An exposed tryptophan at the start of a glycine-rich stretch of helix poses a mixed chemical problem: a binder must accommodate a large aromatic ring, a surface with few side chains to grip, and the polar groups around both. Such a site was presented to an antibody Fv by the NTP pyrophosphohydrolase MazG putative catalytic core domain-containing protein from unclassified Lentisphaerota. Nothing was measured experimentally; all structures and binding effects were computational predictions.

Target sequence: MKTTAKQTARETYETRQREIAAMLDFLKCELEAHAEKAKADGLHWGHVGDLAHIRENLKETLVFAMGGRDEEVAGKMIEDAVADAMTGTAKRN

Starting Fv: VH: EVKLEESGGGLVQPGGSMKLSCVASGITFTEYATSWVRQSPEKGLEWVAEIFPKALGGATHYAASVKGRFTISRDDSKSSVYLQMNNLRPEDTGIYYCTTRHVDKLYLNYWGQGTSLTVSS VL: DIVLTQSPASLAVSLGQRATISCRASESLLSSHLILLNWFQQRPGQPPKLLIYAASNLKSGVPARFSGSGSGTDFSLNIHPMEEDDTAMYFCQQLKSAVQTFGGGTKLEIK

Predicted starting complex, target first:
Amino acid sequence: MKTTAKQTARETYETRQREIAAMLDFLKCELEAHAEKAKADGLHWGHVGDLAHIRENLKETLVFAMGGRDEEVAGKMIEDAVADAMTGTAKRN
Amino acid sequence: EVKLEESGGGLVQPGGSMKLSCVASGITFTEYATSWVRQSPEKGLEWVAEIFPKALGGATHYAASVKGRFTISRDDSKSSVYLQMNNLRPEDTGIYYCTTRHVDKLYLNYWGQGTSLTVSS
Amino acid sequence: DIVLTQSPASLAVSLGQRATISCRASESLLSSHLILLNWFQQRPGQPPKLLIYAASNLKSGVPARFSGSGSGTDFSLNIHPMEEDDTAMYFCQQLKSAVQTFGGGTKLEIK
């Protein structure tokens, strides 16, 4: 099985997709742990600031992933989509 | 224009009760946490209580001097925050400010003009 | 509770000179990457107004002659050059704890 830097472009692409999916799962676990710690400590602005920082990093990552668009336009699209998800769409699980 | 308007202050006897209200306009209220801060010549600025938005679990916190006597609450449909104050003491006398802070943009901080509370026999 | 000790309690500074206000915390105000200390200005008859957040970040619209510095437990607010409009009370605030606190305030006036 190939596991080295001699992978084809397609194999490298597929490997990165799996790695990113794993990172998203890990981030979800870390956010759950962060929420548990915030509850245990009593929520304060340190916890809120951590989330604000993570949120901004995720927005920057999404702007990059939406390549081919003006950054300001992509940023607005992201904020609109988040707002729509928060204001009235049916809640998942 | 952002505006926070406090109301409900006045004169009350020790042991009495009072409810303060704060109505916000010009902001997306659900993105802000709201605090009550009081001011007196003897103690300066004193943080009293805070309530976080529902998205952050609606967490509330109180200063030790008011815990058990004061209750902070919010009504997002009215863009309003309330402070129910029971068993008032002379040391609760002061100007009560409503203040907000955005949960993501920490530099977005607004204050009302304050409402005066006097607890005196 | 986290105690914030401001010094001096009162300060008179000549126009054009430097004013320095100190705030010391009873424990570190660092949470992850944020220093949870703010500076407020309160002119007579007005509510407090945010000047500096996270120890050193100047709020938009605040003149560049204001600056904040420090880390851990020792913080300073600097005003240079001092102008007439800067006559006010100045307060530090900590947000590190769920129970927030303010410093005792510093009265700043023109000498």
């Amino acid at each position: 099985m190939k596991t080295t830097a001699k992978q084809t472009a397609r194999e490298t692409y597929e490997t990165r997709q799996r790695e990113i999916a794993a990172m998203l799962d890990f981030l979800k676990c870390e956010l759950e742990a962060h929420a548990e710690k915030a509850k245990a400590d009593g929520l304060h602005w340190g916890h809120v600031g951590d989330l604000a920082h993570i949120r901004e990093n995720l927005k920057e990552t999404l702007v990059f992933a939406m390549g081919g668009r003006d950054e300001e336009v992509a940023g607005k699209m992201i904020e609109d989509a988040v707002a729509d998800a928060m204001t009235g769409t049916a809640k998942r699980n | 224009e952002v505006k926070l308007e406090e109301s409900g202050g006045g004169l009350v006897q020790p042991g009495g009760s009072m409810k303060l209200s704060c109505v916000a306009s010009g902001i997306t209220f659900t993105e802000y946490a709201t605090s009550w801060v009081r001011q007196s010549p003897e103690k300066g600025l004193e943080w009293v209580a805070e309530i976080f938005p529902k998205a952050l679990g609606g967490a509330t916190h109180y200063a030790a001097s008011v815990k058990g006597r004061f209750t902070i609450s919010r009504d997002d449909s009215k863009s309003s925050v309330y402070l129910q104050m029971n068993n008032l003491r002379p040391e609760d006398t002061g100007i009560y400010y409503c203040t907000t802070r955005h949960v993501d943009k920490l530099y977005l901080n607004y204050w009302g003009q304050g409402t005066s509370l006097t607890v005196s026999s | 509770d986290i105690v914030l000790t401001q010094s001096p309690a009162s300060l008179a500074v000549s126009l054009g000179q430097r004013a320095t206000i100190s705030c010391r915390a009873s424990e570190s105000l660092l949470s992850s990457h944020l220093i949870l200390l703010n500076w407020f200005q309160q002119r007579p008859g007005q509510p407090p107004k945010l000047l500096i957040y996270a120890a050193s970040n100047l709020k938009s619209g605040v003149p560049a002659r204001f600056s904040g510095s420090g880390s851990g437990t020792d913080f300073s607010l600097n005003i240079h050059p001092m102008e007439e409009d800067d006559t006010a009370m100045y307060f530090c605030q900590q947000l590190k704890s769920a129970v927030q606190t303010f410093g005792g305030g510093t009265k700043l006036e023109i000498k």

Heavy- and light-chain residues carry the prefixes H: and L: and are numbered sequentially along each chain. Residues without a prefix belong to the target.

In the starting model, W45 was surrounded by H:A33, H:E50, H:F52, H:R101, H:L106, L:L36 and L:L95, and was hydrogen-bonded to H:E50. The heavy chain also covered L43 and V48 and formed a salt bridge from H:D104 to R55, while the light chain met H44, G49, D50 and H53. Each design was compared with the parent sequence, meaning the best sequence obtained up to that point.

Design 1 combined L:H33F with L:L36I, and predicted affinity fell. In the parent sequence, these CDR-L1 residues lay against H53 and W45, respectively. Phenylalanine removed the hydrogen-bonding capacity of the imidazole, and isoleucine moved a branch closer to the backbone. The complex could not be modelled reliably, leaving the contribution of each change unknown.

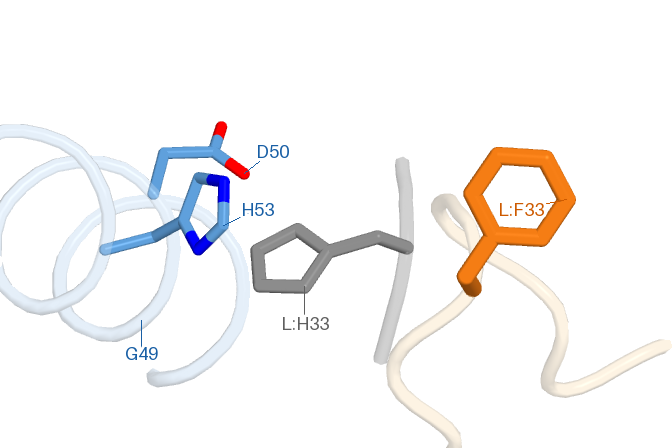
L:H33F overlaid on the parent pose near G49, D50 and H53, with the old side chain in gray, the new one in orange and target residues in blue. In every panel, a dashed line is a polar contact in that particular model; the text goes by what most predictions agree on, which may be fewer bonds.

For design 2, comprising H:H102F, L:L95I and L:S97D, the predicted effect was negative. L:L95 had rested against W45, whereas H:H102 and L:S97 had only grazed W45 and H44, respectively. Reshaping the surface beside the tryptophan may have been costly, but no dependable binding geometry emerged to separate this from the added ring or charge.

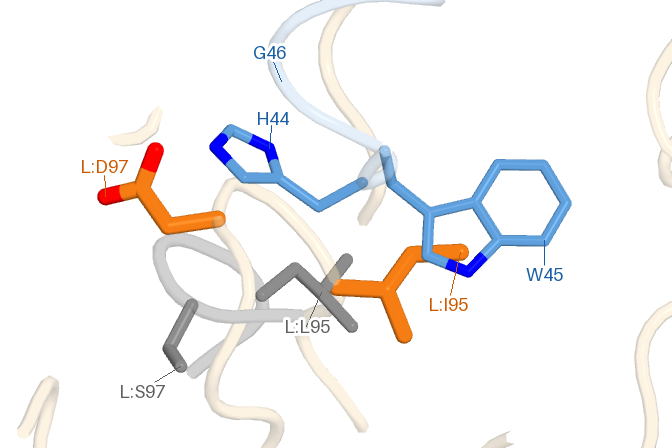
L:L95I and L:S97D with H44, W45 and G46.

The single change L:S32D in design 3 lowered predicted affinity sharply. The serine had been hydrogen-bonded to D50. Although the variant could not be placed with confidence, a likely explanation was that a hydroxyl donor had given way to a carboxylate, which would both forfeit the bond and repel the target's aspartate.

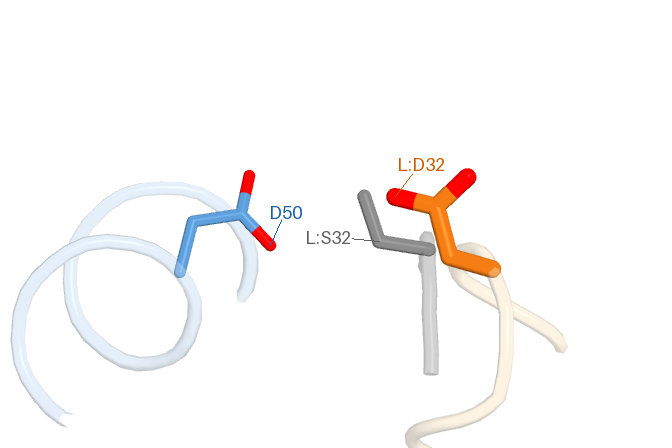
L:S32D overlaid on the parent pose beside D50.

Design 4 paired H:E50W with H:R101V and had a strongly negative predicted effect. Both original residues had contacted W45, and the glutamate had also formed a hydrogen bond to it. Replacing that acceptor with a bulky ring plausibly left the indole NH without a partner, though the new arrangement was uncertain and the valine may have contributed.

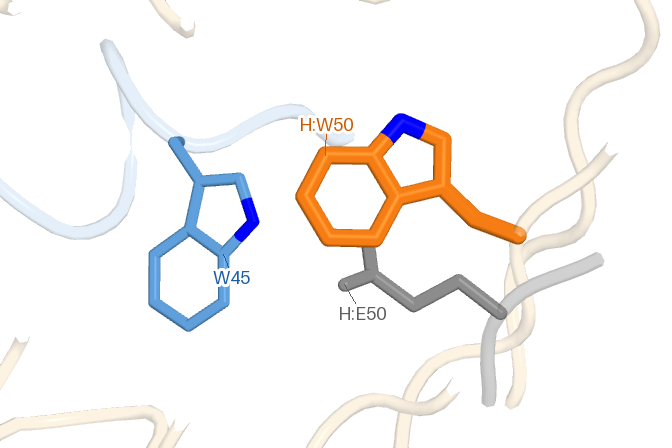
H:E50W beside W45.

With L:S31H in design 5, predicted affinity rose. Serine had made only glancing contact with H44, G46 and D50. Histidine lay against H44 and G46 and formed hydrogen bonds to the G46 backbone and to D50, while the contact between L:L34 and G49 was lost. The imidazole appeared well suited to this spot, where glycine left the backbone accessible next to a carboxylate. This design became the parent sequence.

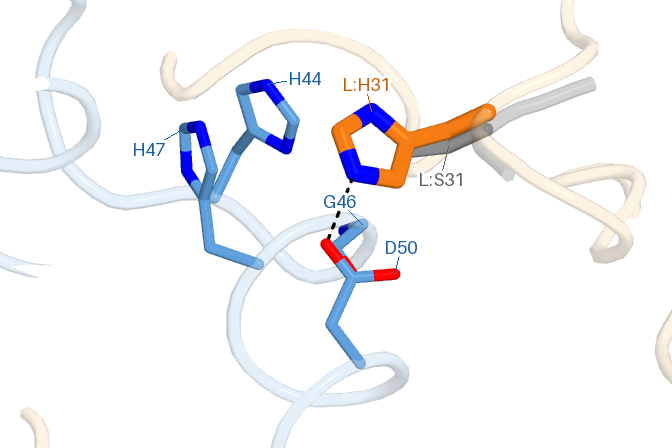
L:S31H with H44, G46, H47 and D50.

Design 6 introduced H:A33K, H:L106F and L:L95F, and predicted affinity fell steeply. All three positions had bordered W45, and all three side chains grew, one also acquiring a charge. Crowding around the indole was a reasonable inference, but no reliable complex was obtained and no individual change could be blamed.

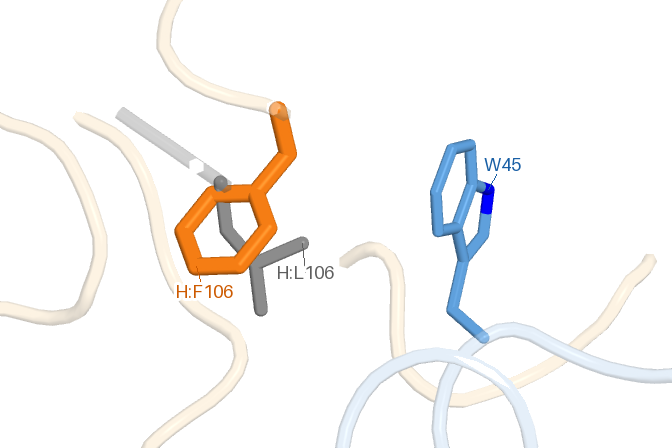
H:L106F beside W45.

The predicted effect of H:L56T and H:R101H, in design 7, was negative. In the parent sequence H:L56 lay against V48, whereas threonine merely brushed L43. Histidine at H:101 maintained contact with W45. Loss of the nonpolar contact with V48 could account for the result, although the two changes were not tested separately.

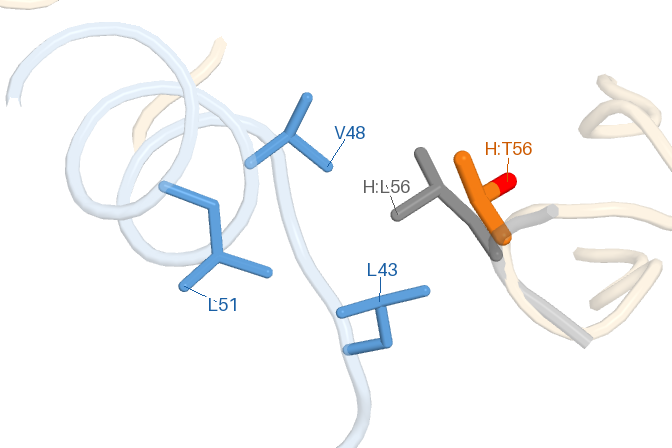
H:L56T with L43, V48 and L51.

Design 8 carried L:A98L alone, and predicted affinity declined. Alanine had sat at the fringe of G42, L43 and H44, and leucine made fuller contact with G42 and H44. Elsewhere, the salt bridge from H:D104 to R55, absent in the parent sequence, returned, but H:L56 lost V48. The larger residue may have shifted the Fv at the expense of packing on the helix.

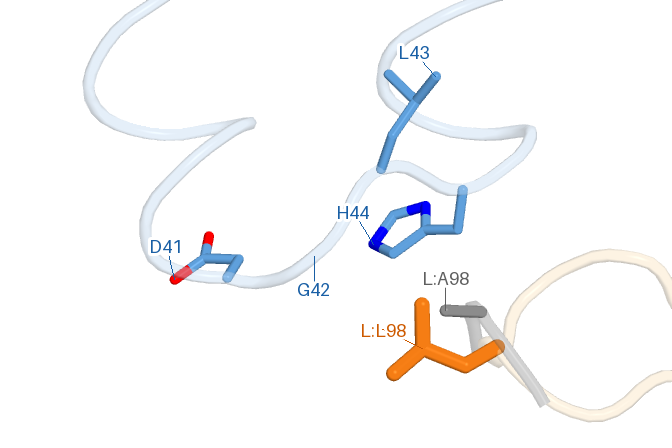
L:A98L with D41, G42, L43 and H44.

H:F52L and L:A98R together, in design 9, produced a large fall in predicted affinity. The H:F52 ring had spanned L43, W45 and V48, a hydrophobic patch that leucine would probably cover less fully. Arginine added bulk and charge where alanine had only skirted the target loop. The modelled complex was too uncertain to distinguish these explanations.

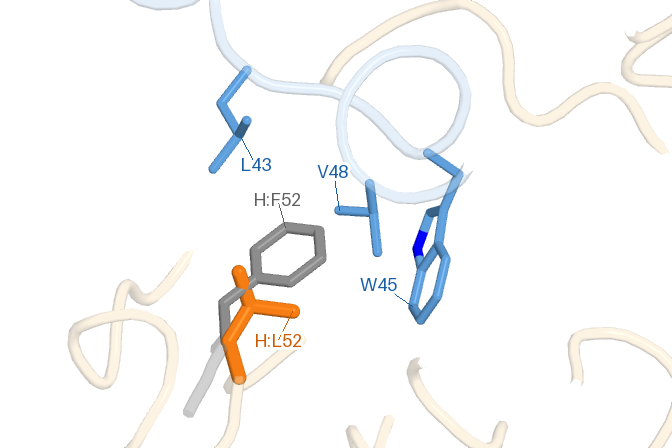
H:F52L with L43, W45 and V48.

Design 10 contained H:F52E, L:K96E and L:S97Q, and its predicted effect was strongly negative. No trustworthy pose was found, but a carboxylate would be a poor match for the nonpolar patch beneath H:F52. L:K96 had bonded to H44 through backbone, and L:S97 had scarcely reached that residue, so the consequences of the light-chain changes were harder to infer.

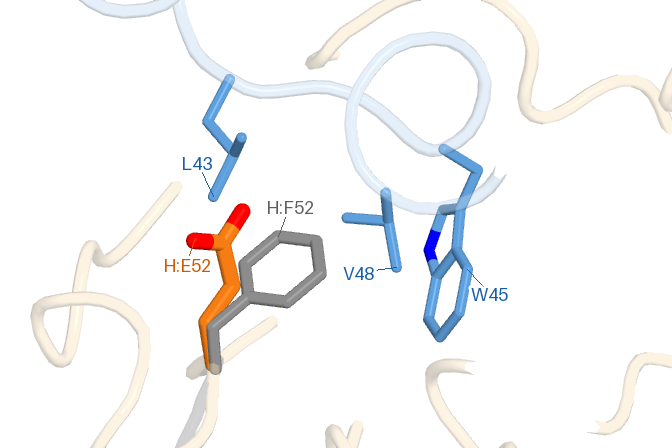
H:F52E overlaid on the parent pose near L43, W45 and V48.

In design 11, H:R101L and H:L106F raised predicted affinity. Both CDR-H3 positions kept their contact with W45, and the phenylalanine extended to V48 and G49, although L:L36 lost its contact with G46. A flat ring probably suited the shallow surface left by G49, and leucine offered the indole an uncharged neighbour. This comparison could not apportion the gain, and both changes were carried forward.

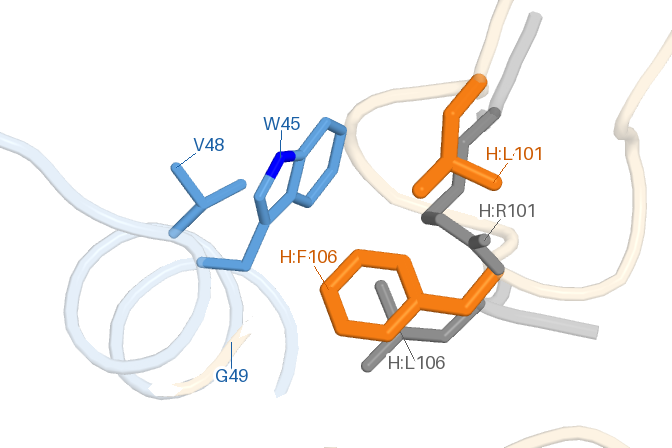
H:L106F and H:R101L with W45, V48 and G49.

Design 12 brought together H:F52Y, H:L101W and H:H102F, and predicted affinity dropped markedly. Each position retained its partners: tyrosine covered L43, W45 and V48, tryptophan met W45, and H:F102 remained peripheral. However, H:F106 lost V48 and G49, while L:L36 regained G46. The added aromatic bulk may have displaced H:F106 from the helix, an indirect cost not visible at the altered positions.

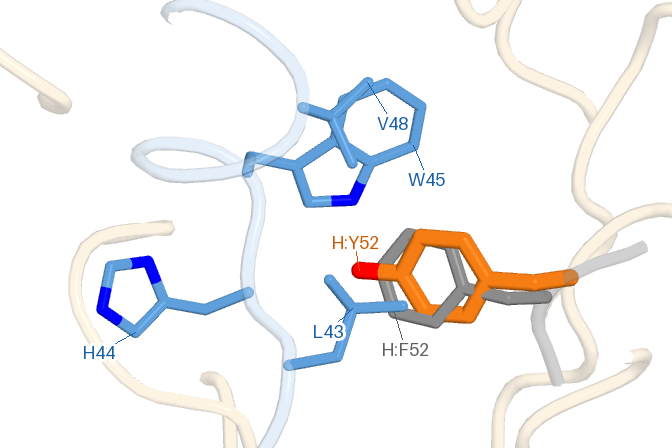
H:F52Y with L43, H44, W45 and V48.

For H:L101M, H:V103E and L:L36F in design 13, the predicted effect was strongly negative. The two leucines had flanked W45, and H:V103 had lain against V48. A charge beside that target valine, or altered packing around the indole, could have been responsible, but the new contacts could not be assigned with confidence.

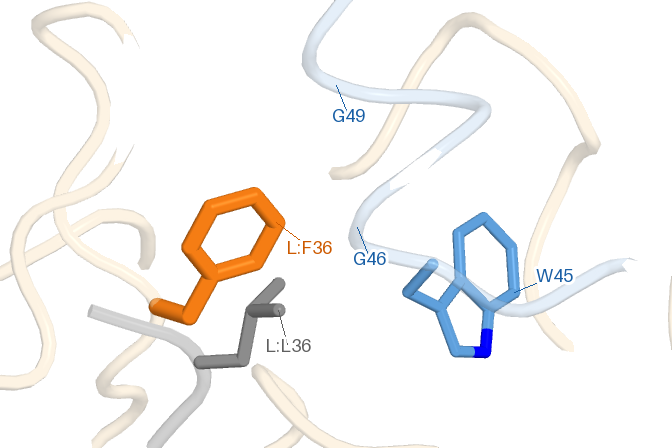
L:L36F with W45, G46 and G49.

Design 14 made only the change L:L95W, and predicted affinity fell. Like leucine, the tryptophan contacted W45. H:F106 gained A52, but both it and H:L56 lost V48, and L:H31 no longer lay against H44. These shifts across both chains suggested that the larger ring prevented the target from seating as before.

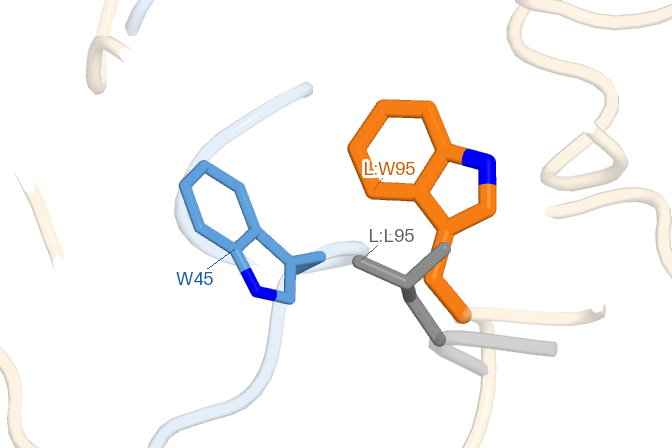
L:L95W beside W45.

Design 15, with H:A33M, H:F52I and L:L36V, showed a large decrease in predicted affinity. Each original residue had touched W45, and H:F52 had also covered L43 and V48. Enlarging one wall of the pocket while trimming others may have spoiled its shape, although no reliable geometry was available to confirm this.

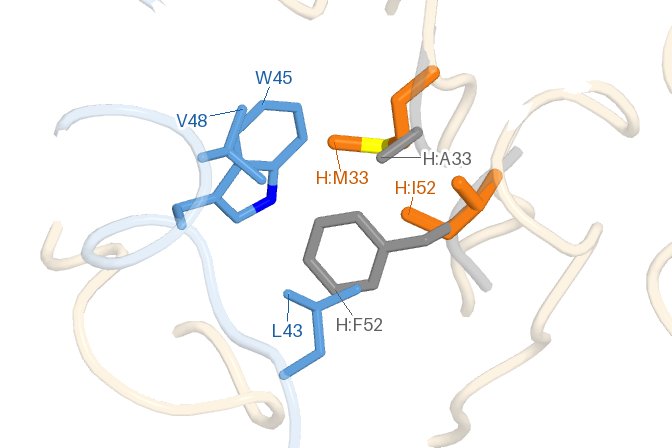
H:F52I and H:A33M with L43, W45 and V48.

The combination of H:A33G, H:D104N and H:Y107E in design 16 had a positive predicted effect. Glycine made less contact with W45 than alanine had, position H:104 remained at the margin of A52 and R55, and neither residue at H:107 engaged the target consistently. New contacts appeared elsewhere, between H:F52 and H44, H:V103 and W45, and L:L36 and G46. The loops may have settled more closely around the site, but the direct contacts did not identify the change responsible. All three entered the parent sequence.

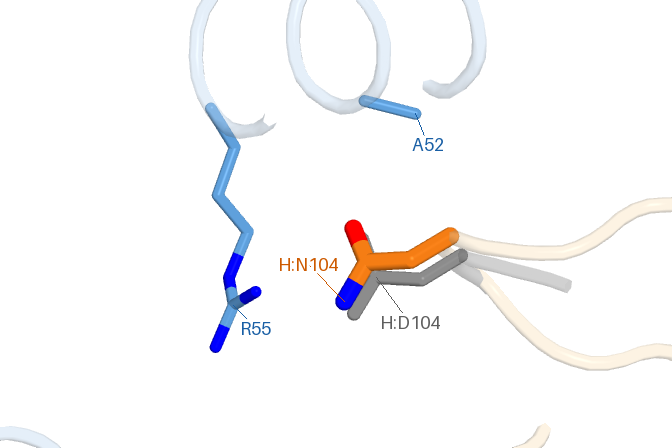
H:D104N with A52 and R55.

Design 17 made the reversion H:F106L, and predicted affinity fell. Leucine retained W45 but did not reach V48 or G49 as phenylalanine had. Because this change was made alone, it supported a contribution from the aromatic ring itself, probably through coverage of the helix beyond the tryptophan. It also suggested that the loss in design 6 arose from the accompanying changes or their combination with H:L106F.

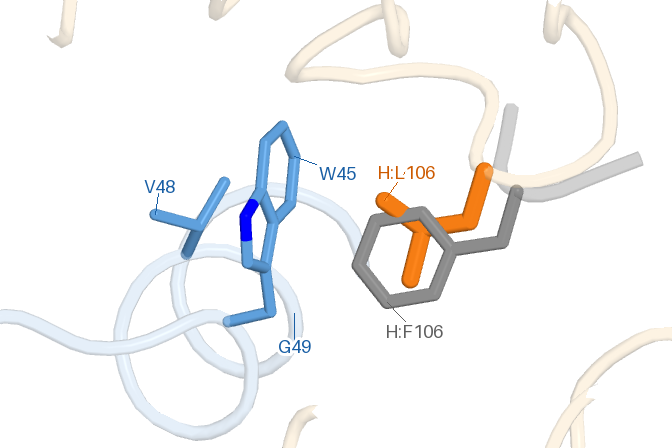
H:F106L with W45, V48 and G49.

In design 18, H:N104G, L:L36F and L:L95V had a strongly negative predicted effect. Glycine gave up a marginal contact with R55 while staying near A52, L:F36 kept W45 and G46, and L:V95 kept W45. These nearly unchanged contacts did not explain the size of the loss.

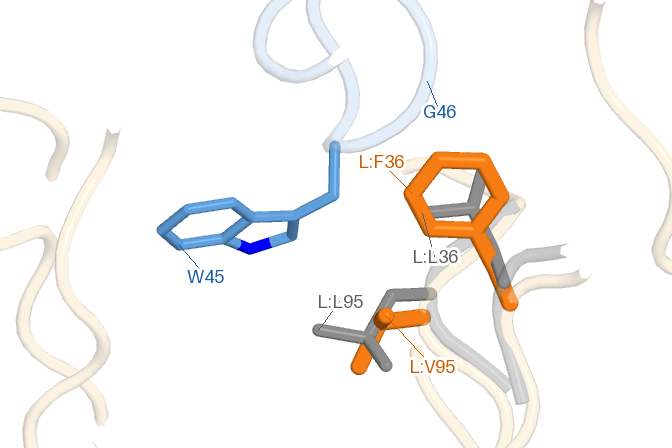
L:L36F and L:L95V with W45 and G46.

Design 16 was the best overall, carrying L:S31H, H:A33G, H:R101L, H:D104N, H:L106F and H:Y107E. Its predicted affinity was far above that of the starting Fv, and its interface was modelled with moderate confidence.

Final Fv: VH: EVKLEESGGGLVQPGGSMKLSCVASGITFTEYGTSWVRQSPEKGLEWVAEIFPKALGGATHYAASVKGRFTISRDDSKSSVYLQMNNLRPEDTGIYYCTTLHVNKFELNYWGQGTSLTVSS VL: DIVLTQSPASLAVSLGQRATISCRASESLLHSHLILLNWFQQRPGQPPKLLIYAASNLKSGVPARFSGSGSGTDFSLNIHPMEEDDTAMYFCQQLKSAVQTFGGGTKLEIK

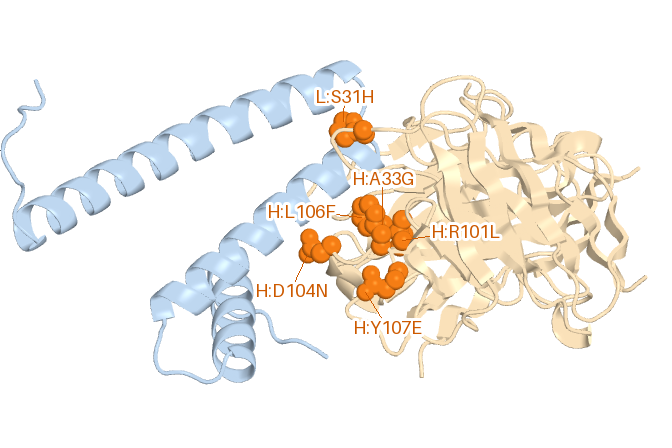
The whole final complex, with the target in pale blue, the binder in pale orange and side chains that differ from the start as orange spheres.

Taken together, the predictions favored a closely fitted, largely nonpolar enclosure for W45 that continued onto L43, V48 and G49. It was formed by phenylalanines at H:52 and H:106 and aliphatic residues at H:56, H:101, H:103, L:36 and L:95, with H:E50 as a hydrogen-bond partner for the indole. At the polar edge, they favored side chains able to donate hydrogen bonds: histidine at L:31 for the G46 backbone and D50, and serine at L:32 for D50. Hydrogen bonds from L:H33 to H53, and backbone-mediated ones from H:H61 to L43 and L:K96 to H44, completed the rim. Single changes supported the preferences for L:H31, L:S32, L:L95, L:A98 and H:F106, whereas H:G33, H:L101, H:N104 and H:E107 were favored only as parts of combinations.

The predictions disfavored a carboxylate at L:32 facing D50, tryptophan at L:95 and larger side chains at L:98. Every design that replaced H:F52 or L:L36, or placed an acid at a position facing V48, also lost predicted affinity, although each included other changes. Added bulk was favored where it reached uncovered target surface while preserving the packing on V48, and disfavored where that packing was lost.